Engineer: The target is a ChaB family protein from Actinomycetes: MTKEARPVASTIQDGAKLYGFIDDRLDEKLREEHPHGREPYADAWRKAHRLQQAHANALSAGDAAAAEHHLQALRDVASEWAGHSG

The starting antibody Fv, numbered sequentially along each chain, is: VH: EVQLVESGGGLVQPGGSLRLSCAASGFKSRFAVYHWVRQAPGKGLEWVAAILAAFGETYYADSVKGRFTISADTSKNTAYLQMNSLRAEDTAVYYCSRNLGVIPFHVWGQGTLVTVSS VL: DIQMTQSPSSLSASVGDRVTITCRASQDIDSTFAWYQQKPGKAPKLLIYSNTNLQSGVPSRFSGSRSGTDFTLTISSLQPEDFATYYCQQSDLYTATFGQGTKVEIK

Predicted starting complex, target first:
């Protein structure tokens, strides 16, 4: 296992871009279909928003490790929705 | 170009009702959070209500809960505030505001005046 | 129930002065903070979002900072067009609470 995550300097814009990607993907799905109702999209949207806020707050606190943790969680959400085309 | 336009303000007697509208244009995403924020004459800003338009989820300030209802028509890109049982302390300029992406309260309308007076 | 306590209520300063406005939230709820400028007869205008991020088109003399539940707006060199009322805000996506405002007057 890799034993270290190298802190990467990030900005508010990094989190905002990932949120924007997730928002765009969820918006596309809302336009096309609702096979399981809207609840999963609402949950995903809230999660992305909370992670973006947590990333911003970690940056404000000067906590680079927490900021990277939240940004990686945003990347994970983005990856989850990147594969849901079609 | 994004824009919000409020309408429906006016003079109403205590106990009366009024419905405000907020027409949105130029926005890309349907993940809209519309807010109503009011400002009584000479006073500060007070958040009143919010709706997550695509999901129909609503939130209210304690001062208006049970009397005001926020709603949205996503096909018309319009939010509404139904105000019932109006009181003198509801007299204010009512602003509509909407997020743009992660930026809450990014876009504001011009405001519409509601006056509650005998 | 979050309370936002903003101080001072008003201040007078000269062009070129460094101005600091402080806002305190009664509790931390994983929200972010914003600062708004409002001129008479106009809607509020966003200056700072996500605690410290300068909104596009806002002069770089404006800056925001956060330490826990304490939030600060700084104007590094006050200009005549900065005469306005400033509001802080805490928002958690669904709800918001505004501070009571700070009126900045030019001496």
């Amino acid at each position: 296992m890799t034993k270290e995550a190298r802190p990467v300097a990030s900005t508010i814009q990094d989190g905002a871009k990932l949120y924007g990607f997730i928002d765009d993907r969820l918006d596309e799905k809302l336009r096309e279909e609702h096979p399981h109702g809207r609840e999963p999209y609402a949950d995903a949207w809230r999660k992305a928003h909370r992670l973006q806020q947590a990333h911003a707050n970690a940056l404000s606190a000067g906590d680079a490790a927490a900021a990277e943790h939240h940004l990686q969680a945003l990347r994970d959400v983005a990856s989850e929705w990147a594969g849901h085309s079609g | 170009e994004v824009q919000l336009v409020e309408s429906g303000g006016g003079l109403v007697q205590p106990g009366g009702s009024l419905r405000l509208s907020c027409a949105a244009s130029g926005f890309k995403s349907r993940f809209a959070v519309y807010h109503w924020v009011r400002q009584a004459p000479g006073k500060g800003l007070e958040w009143v209500a919010a709706i997550l338009a695509a999901f129909g989820e609503t939130y209210y300030a304690d001062s208006v809960k049970g009397r005001f209802t926020i709603s949205a028509d996503t096909s018309k890109n319009t939010a509404y505030l139904q105000m019932n049982s109006l009181r003198a302390e509801d007299t204010a300029v009512y602003y509509c505001s909407r997020n743009l992406g992660v930026i809450p309260f990014h876009v504001w309308g011009q405001g519409t005046l509601v006056t509650v007076s005998s | 129930d979050i309370q936002m306590t903003q101080s001072p209520s008003s201040l007078s300063a000269s062009v070129g002065d460094r101005v600091t406005i402080t806002c305190r939230a009664s509790q931390d709820i994983d929200s972010t903070f914003a600062w708004y400028q409002q001129k008479p007869g106009k809607a509020p205008k966003l200056l700072i979002y996500s605690n410290t991020n300068l909104q596009s088109g806002v002069p770089s003399r404006f800056s925001g900072s956060r330490s826990g539940t304490d939030f600060t707006l700084t104007i590094s060199s006050l200009q005549p067009e900065d005469f306005a009322t400033y509001y802080c805000q805490q928002s958690d996506l669904y709800t918001a609470t505004f501070g009571q405002g700070t009126k900045v007057e030019i001496k």

Where does it sit?

Analyst: Across the target's helices. The heavy chain covers target Leu26, Leu30 and Trp45, beside acidic Asp23 and Asp27. The light chain reaches target Ile12, Gln53, Asn57 and Ser60. All structures and outcomes here are model predictions, untested by experiment.

Engineer: The first round puts alanine in place of light-chain Thr32 and asparagine in place of light-chain Ser91. Both originals hydrogen-bond to target Gln53, the serine through backbone. What happens?

Analyst: Computed binding goes down. Alanine still rests against Gln53, but both bonds disappear, along with others to target Asn57 and Ser60, which probably explains the loss.

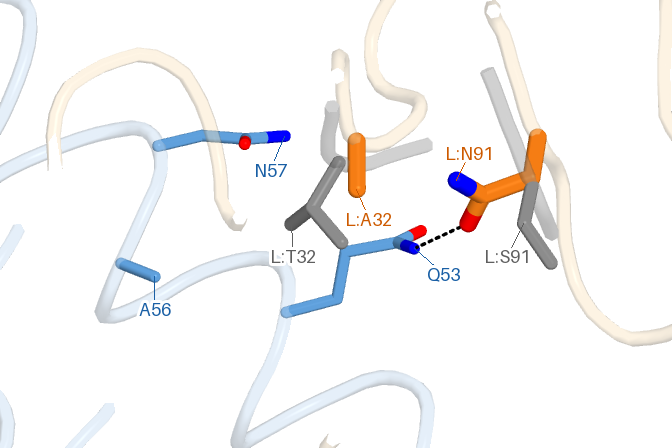
Light-chain Ala32 and Asn91 near target Gln53, with old side chains gray, new ones orange and target residues blue. Throughout, dashed lines are the polar contacts of just the one model drawn; a bond that most other predictions lack is treated as absent in the text.

Engineer: Back on the starting design, what about phenylalanine in place of light-chain Asn51 and leucine in place of light-chain Tyr94? The asparagine hydrogen-bonds to target Asn57 and Ser60, the tyrosine to target Arg46.

Analyst: That ranks higher and becomes the working design. The ring lies against target Ala56, Asn57 and Ser60, while the leucine makes no lasting contact. Broader packing may help, though neither change is isolated.

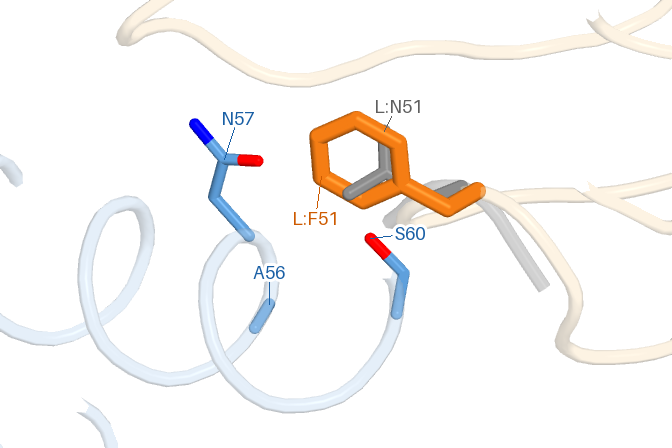
Phenylalanine in place of light-chain Asn51, beside target Ala56, Asn57 and Ser60.

Engineer: Next is methionine in place of heavy-chain Phe31, which touches target Leu26, Asp27, Leu30 and Trp45. Isoleucine and phenylalanine also replace light-chain Thr52 and Leu94, neither in steady contact.

Analyst: Computed binding goes up, and all three join the working design. Methionine keeps those contacts and adds target Asp23, isoleucine meets target Ser60, and phenylalanine grazes target Arg46. Flexible methionine may fit the patch better, but the credit cannot be divided.

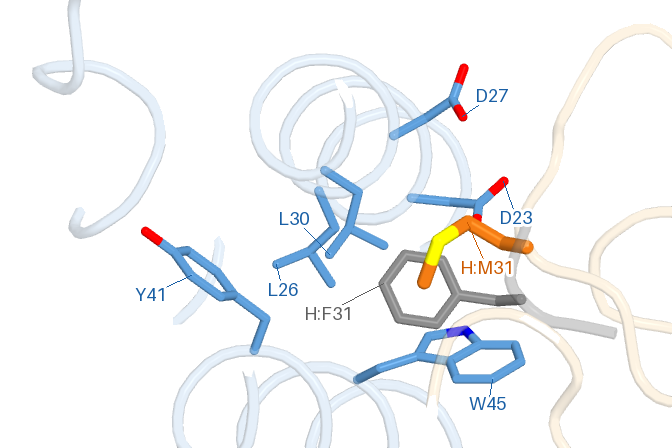
Methionine in place of heavy-chain Phe31, among target Asp23, Leu26, Leu30 and Trp45.

Engineer: Suppose glutamate takes the place of that heavy-chain Met31, with serine in place of light-chain Thr32, which lies against target Gln53, and glutamine in place of light-chain Phe94.

Analyst: It ranks lower. Glutamate retains packing only with target Trp45 and sits near target Asp23 and Asp27, so charge repulsion is a likely contributor.

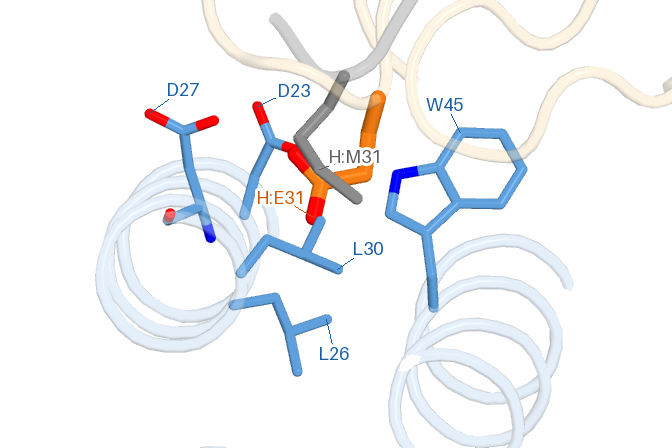
Glutamate in place of heavy-chain Met31, near target Asp23, Asp27 and Trp45.

Engineer: Heavy-chain Arg30 forms a salt bridge and backbone hydrogen bond with target Asp27. How does histidine fare there, with aspartate and glutamine in place of light-chain Ser31 and Tyr49, which only brush the target?

Analyst: The predicted loss is large. All three newcomers make only faint contact, and light-chain Ile29 loses its backbone bond to target Asn57. The missing Asp27 bonds may matter, but the light-chain changes could be responsible.

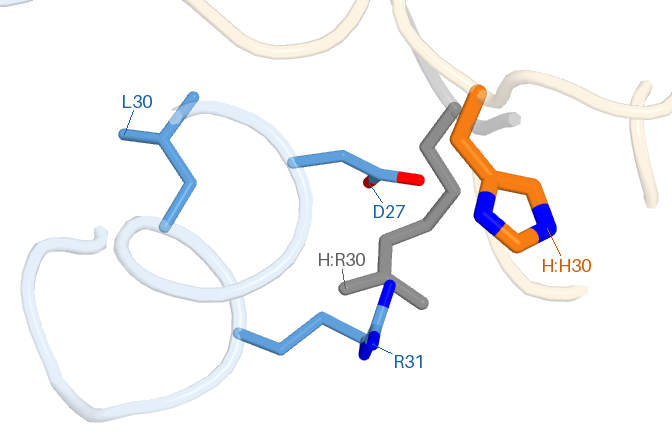
Histidine in place of heavy-chain Arg30, near target Asp27 and Arg31.

Engineer: And serine in place of heavy-chain His106, which has no steady contact, plus tyrosine in place of light-chain Asp30, which grazes target Asn57?

Analyst: Computed binding is about level, so the working design stays. Neither replacement engages the target more than its predecessor, which is probably why.

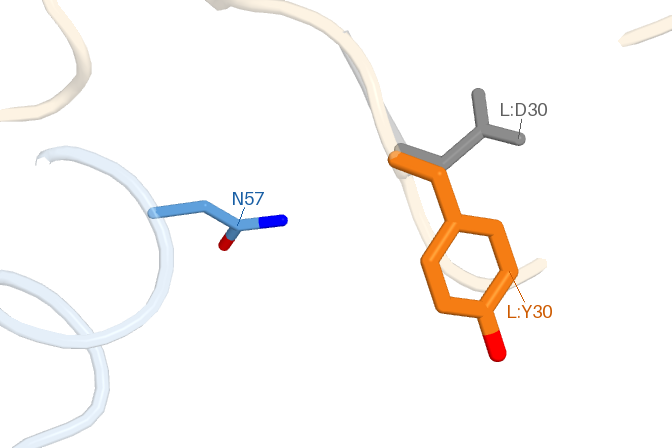
Tyrosine in place of light-chain Asp30, near target Asn57.

Engineer: Now take leucine in place of light-chain Ile29, backbone-bonded to target Asn57, and isoleucine in place of light-chain Ser50, which touches target Ile12.

Analyst: That gives a predicted loss. Both contacts survive and isoleucine adds target Ala56, while packing elsewhere shifts both ways. The contacts offer no clear explanation.

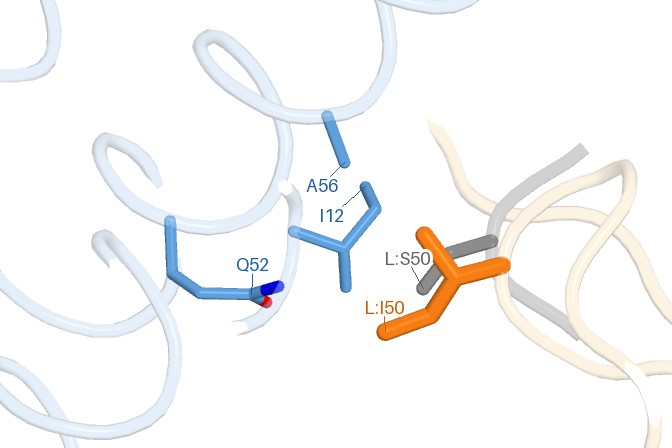
Isoleucine in place of light-chain Ser50, beside target Ile12 and Ala56.

Engineer: Light-chain Phe51 covers target Ala56, Asn57 and Ser60. What if leucine replaces it, with tyrosines in place of light-chain Ile52 and Asn53, which touch target Ser60 and Ile12 respectively?

Analyst: Computed binding goes down sharply. The tyrosines keep those contacts, but leucine loses touch with the target, and two hydrogen bonds to Asn57 vanish. The altered loop may seat poorly against the helix.

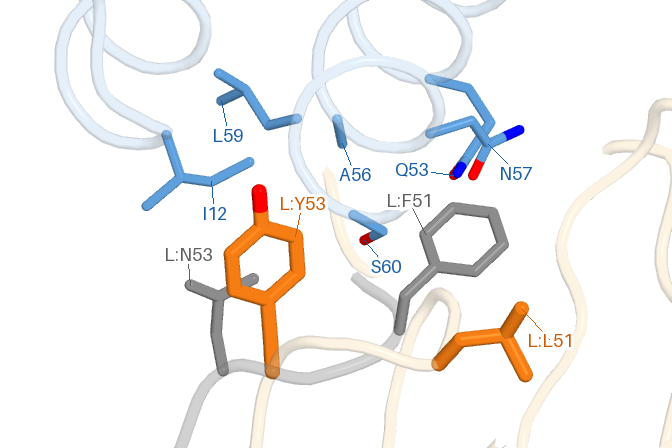
Light-chain Leu51 and Tyr53, with target Ile12, Ala56, Asn57 and Ser60.

Engineer: This round has glycine in place of heavy-chain Ser29, which hydrogen-bonds to target Asp23. Leucine replaces light-chain Ile29, bonded to target Asn57, and arginine replaces light-chain Ser91, which skims target Gln53.

Analyst: The design ranks lower. Glycine merely brushes target Asp27, and the other two find no steady partner. Giving up both hydrogen bonds plausibly accounts for it.

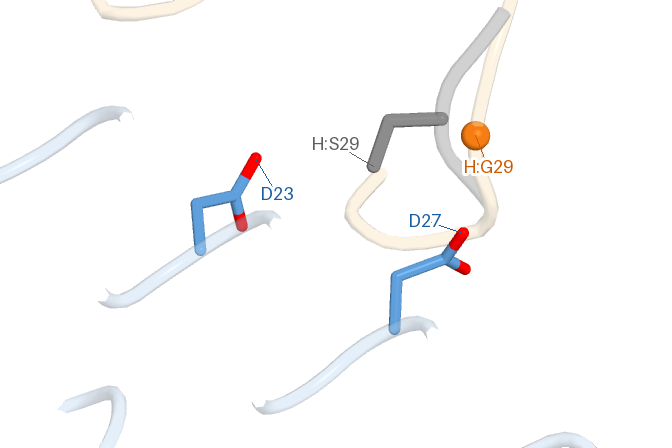
Glycine in place of heavy-chain Ser29, near target Asp23 and Asp27.

Engineer: Consider methionine in place of heavy-chain Leu52, against target Trp45; valine in place of light-chain Tyr49, grazing target Ile12 and Gln13; and glutamine in place of light-chain Phe51, over target Ala56, Asn57 and Ser60.

Analyst: A predicted loss follows. Methionine keeps Trp45 and adds target Arg46, but neither light-chain replacement holds a contact. Losing the phenylalanine's packing may contribute.

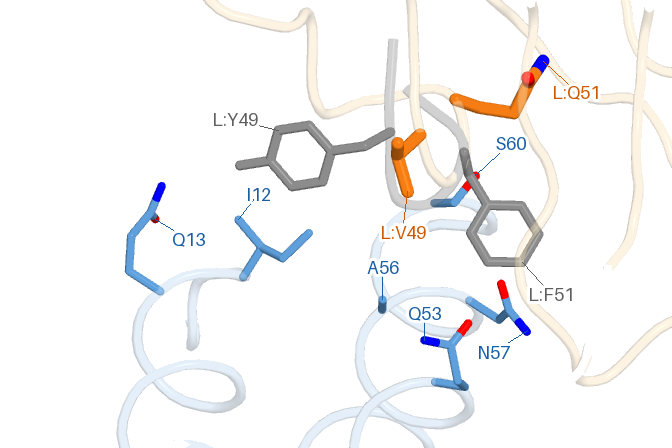
Light-chain Gln51 and Val49, with target Ile12, Gln13, Asn57 and Ser60.

Engineer: What about methionine in place of heavy-chain Leu52 again, with tyrosine and glycine in place of heavy-chain Phe55 and Val102? Phe55 nestles among target Leu30, Arg38, Tyr41, Ala42 and Trp45; Val102 meets target Ala16, Tyr19 and Gln52.

Analyst: The ranking hardly moves, and nothing is kept. Tyrosine preserves the ring's contacts, methionine adds target Ala42, and glycine gives up close packing. New light-chain hydrogen bonds to target Gln53 may compensate.

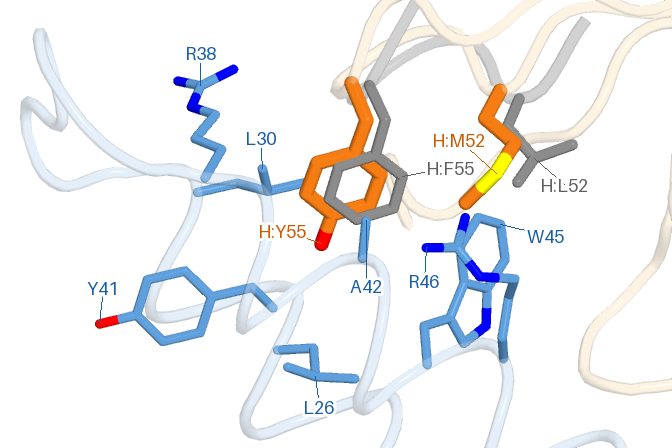
Heavy-chain Tyr55 and Met52, among target Leu30, Tyr41, Ala42 and Trp45.

Engineer: Then comes aspartate in place of heavy-chain Arg30, the salt-bridge partner of target Asp27, and glutamine in place of light-chain Phe94, which skims target Arg46.

Analyst: Computed binding is roughly unchanged. Aspartate faces Asp27 with a like charge, and glutamine has no steady contact. The salt bridge therefore seems dispensable, which casts suspicion on the light-chain changes in the histidine round.

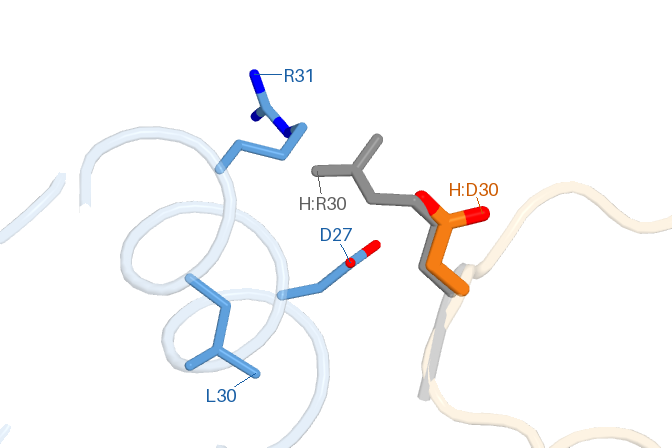
Aspartate in place of heavy-chain Arg30, near target Asp27 and Arg31.

Engineer: And serines in place of that same heavy-chain Arg30 and of heavy-chain Ala32, which just reaches target Trp45?

Analyst: It ranks about level, leaving the working design as it is. Heavy-chain Ser30 hydrogen-bonds to target Asp27, while Ser32 makes no lasting contact. Position 30 appears to accept quite different side chains.

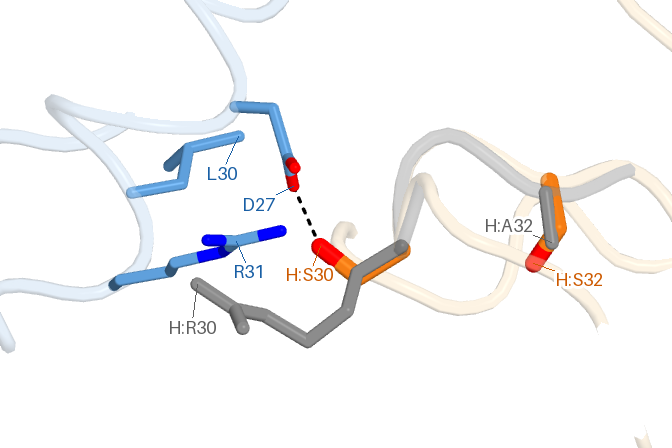
Serines in place of heavy-chain Arg30 and Ala32, with target Asp27, Leu30 and Arg31.

Engineer: Here are three heavy-chain changes: phenylalanine in place of Ser29, bonded to target Asp23; isoleucine in place of Met31, on the patch around target Leu26; and valine in place of Ala54, backbone-bonded to target Arg38.

Analyst: Together they bring computed binding down. Valine adds packing with target Leu30, but phenylalanine finds no partner and isoleucine loses target Asp27. A looser hold on the two target aspartates may be the cause.

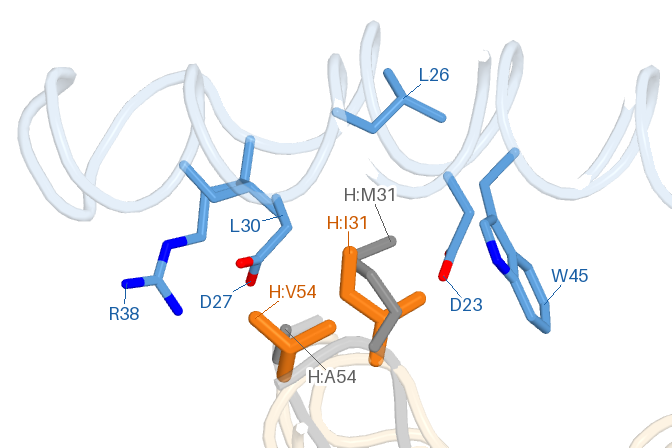
Heavy-chain Ile31 and Val54, near target Leu26, Leu30, Arg38 and Trp45.

Engineer: What if threonine takes the place of heavy-chain Ser29 instead, with threonine and phenylalanine in place of light-chain Ser31 and Tyr49, both in only glancing contact?

Analyst: There is no clear predicted gain or loss, so they are not kept. Heavy-chain Thr29 hydrogen-bonds to target Asp27 rather than Asp23, and the light-chain pair stay marginal. Retaining a hydroxyl beside the acids probably suffices.

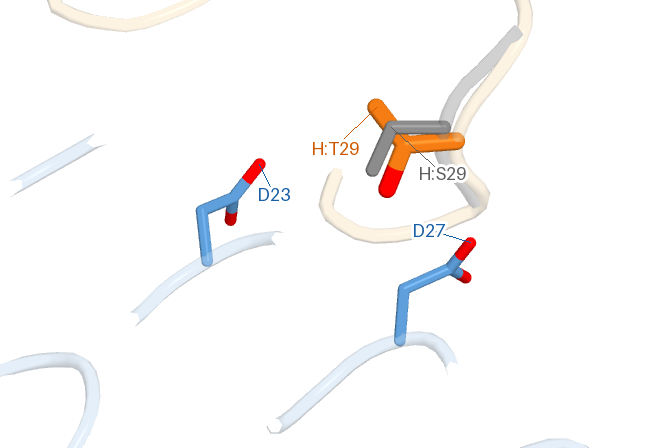
Threonine in place of heavy-chain Ser29, beside target Asp23 and Asp27.

Engineer: Next, glycine in place of heavy-chain Val102, which touches target Ala16, Tyr19 and Gln52. Leucine and glutamate replace light-chain Tyr49 and Asp92, which graze target Ile12 and Gln53 respectively.

Analyst: This ranks far lower. Glycine makes faint contact, the other two none that lasts, and light-chain Phe51 slips off target Ala56 and Asn57. The same glycine is tolerated in other company, so the light-chain changes or the combination may be responsible.

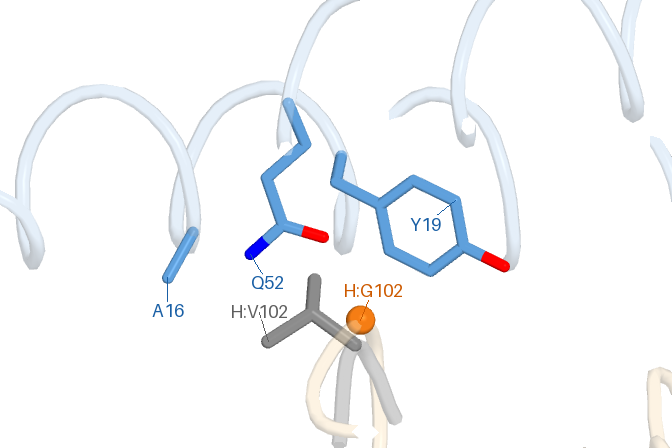
Glycine in place of heavy-chain Val102, near target Ala16, Tyr19 and Gln52.

Engineer: How about isoleucine in place of that heavy-chain Val102, with asparagines in place of heavy-chain Ser29, bonded to target Asp23, and light-chain Phe51, over target Ala56, Asn57 and Ser60?

Analyst: Computed binding holds about steady, and the working design stands. Isoleucine adds target Ile12, heavy-chain Asn29 bonds to target Asp23 and Asp24, and light-chain Asn51 regains its original hydrogen bonds. These may offset the missing ring.

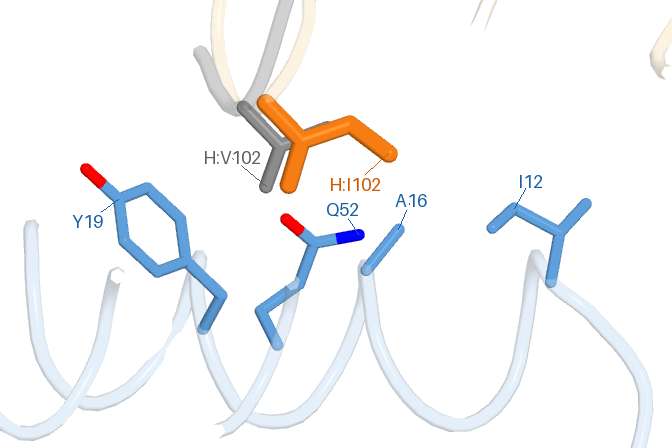
Isoleucine in place of heavy-chain Val102, among target Ile12, Ala16, Tyr19 and Gln52.

Engineer: And arginine in place of heavy-chain Phe55, which sits against target Leu30, Tyr41 and Trp45, with aspartate in place of that same light-chain Phe51?

Analyst: That is a large predicted loss. Arginine forms salt bridges with target Glu39 and Asp43 but nears target Arg46 and abandons most of the ring's packing. Heavy-chain Met31 loses contacts too, and the aspartate holds only target Ser60. Charge pairing apparently cannot replace the two rings' packing.

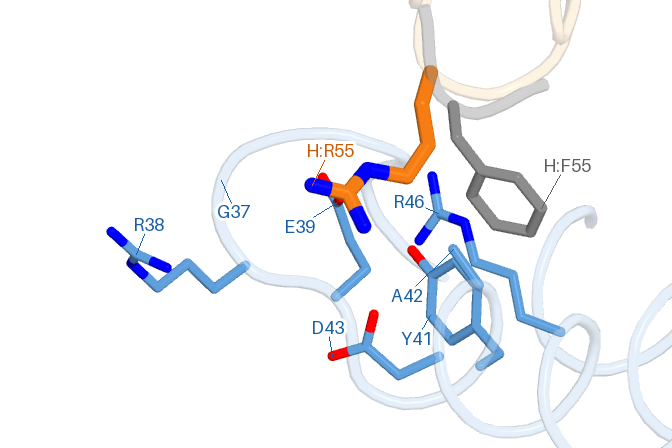
Arginine in place of heavy-chain Phe55, near target Glu39, Ala42, Asp43 and Arg46.

Engineer: Which design comes out best overall?

Analyst: The one from round three, carrying heavy-chain Met31 and light-chain Phe51, Ile52 and Phe94. It ranks far higher than the start, with a confidently predicted interface: VH: EVQLVESGGGLVQPGGSLRLSCAASGFKSRMAVYHWVRQAPGKGLEWVAAILAAFGETYYADSVKGRFTISADTSKNTAYLQMNSLRAEDTAVYYCSRNLGVIPFHVWGQGTLVTVSS VL: DIQMTQSPSSLSASVGDRVTITCRASQDIDSTFAWYQQKPGKAPKLLIYSFINLQSGVPSRFSGSRSGTDFTLTISSLQPEDFATYYCQQSDLFTATFGQGTKVEIK

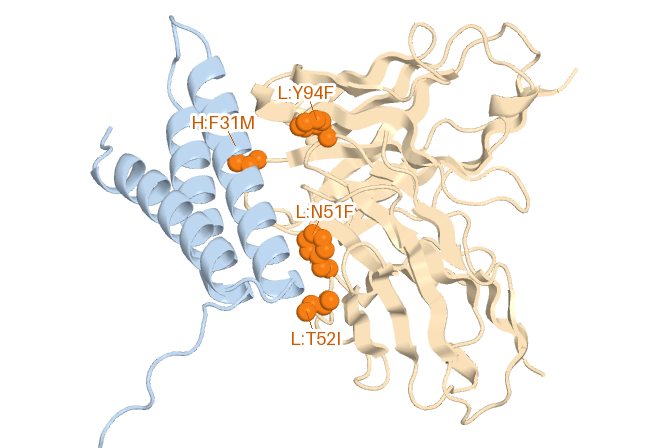
The final complex, target pale blue and binder pale orange, with side chains that differ from the start as orange spheres.

Engineer: So what does this target want from a binder?

Analyst: Every round combines changes, so lessons about single positions are inferences. The predictions favor uncharged packing around target Leu30 and Trp45: methionine at heavy-chain 31 and an aromatic ring at heavy-chain 55. Beside target Asp23 and Asp27, they favor a small hydrogen-bond donor at heavy-chain 29, while heavy-chain 30 is more forgiving.

Along target Gln53 to Ser60, they favor threonine at light-chain 32, phenylalanine and isoleucine at light-chain 51 and 52, and intact hydrogen bonds to target Asn57. Asparagine can serve at light-chain 51 alongside other changes.

They argue against glutamate at heavy-chain 31, arginine at heavy-chain 55, and leucine, glutamine or aspartate at light-chain 51. Keeping a ring at light-chain 49 also looks prudent: despite its faint contacts, every design without one ranks lower.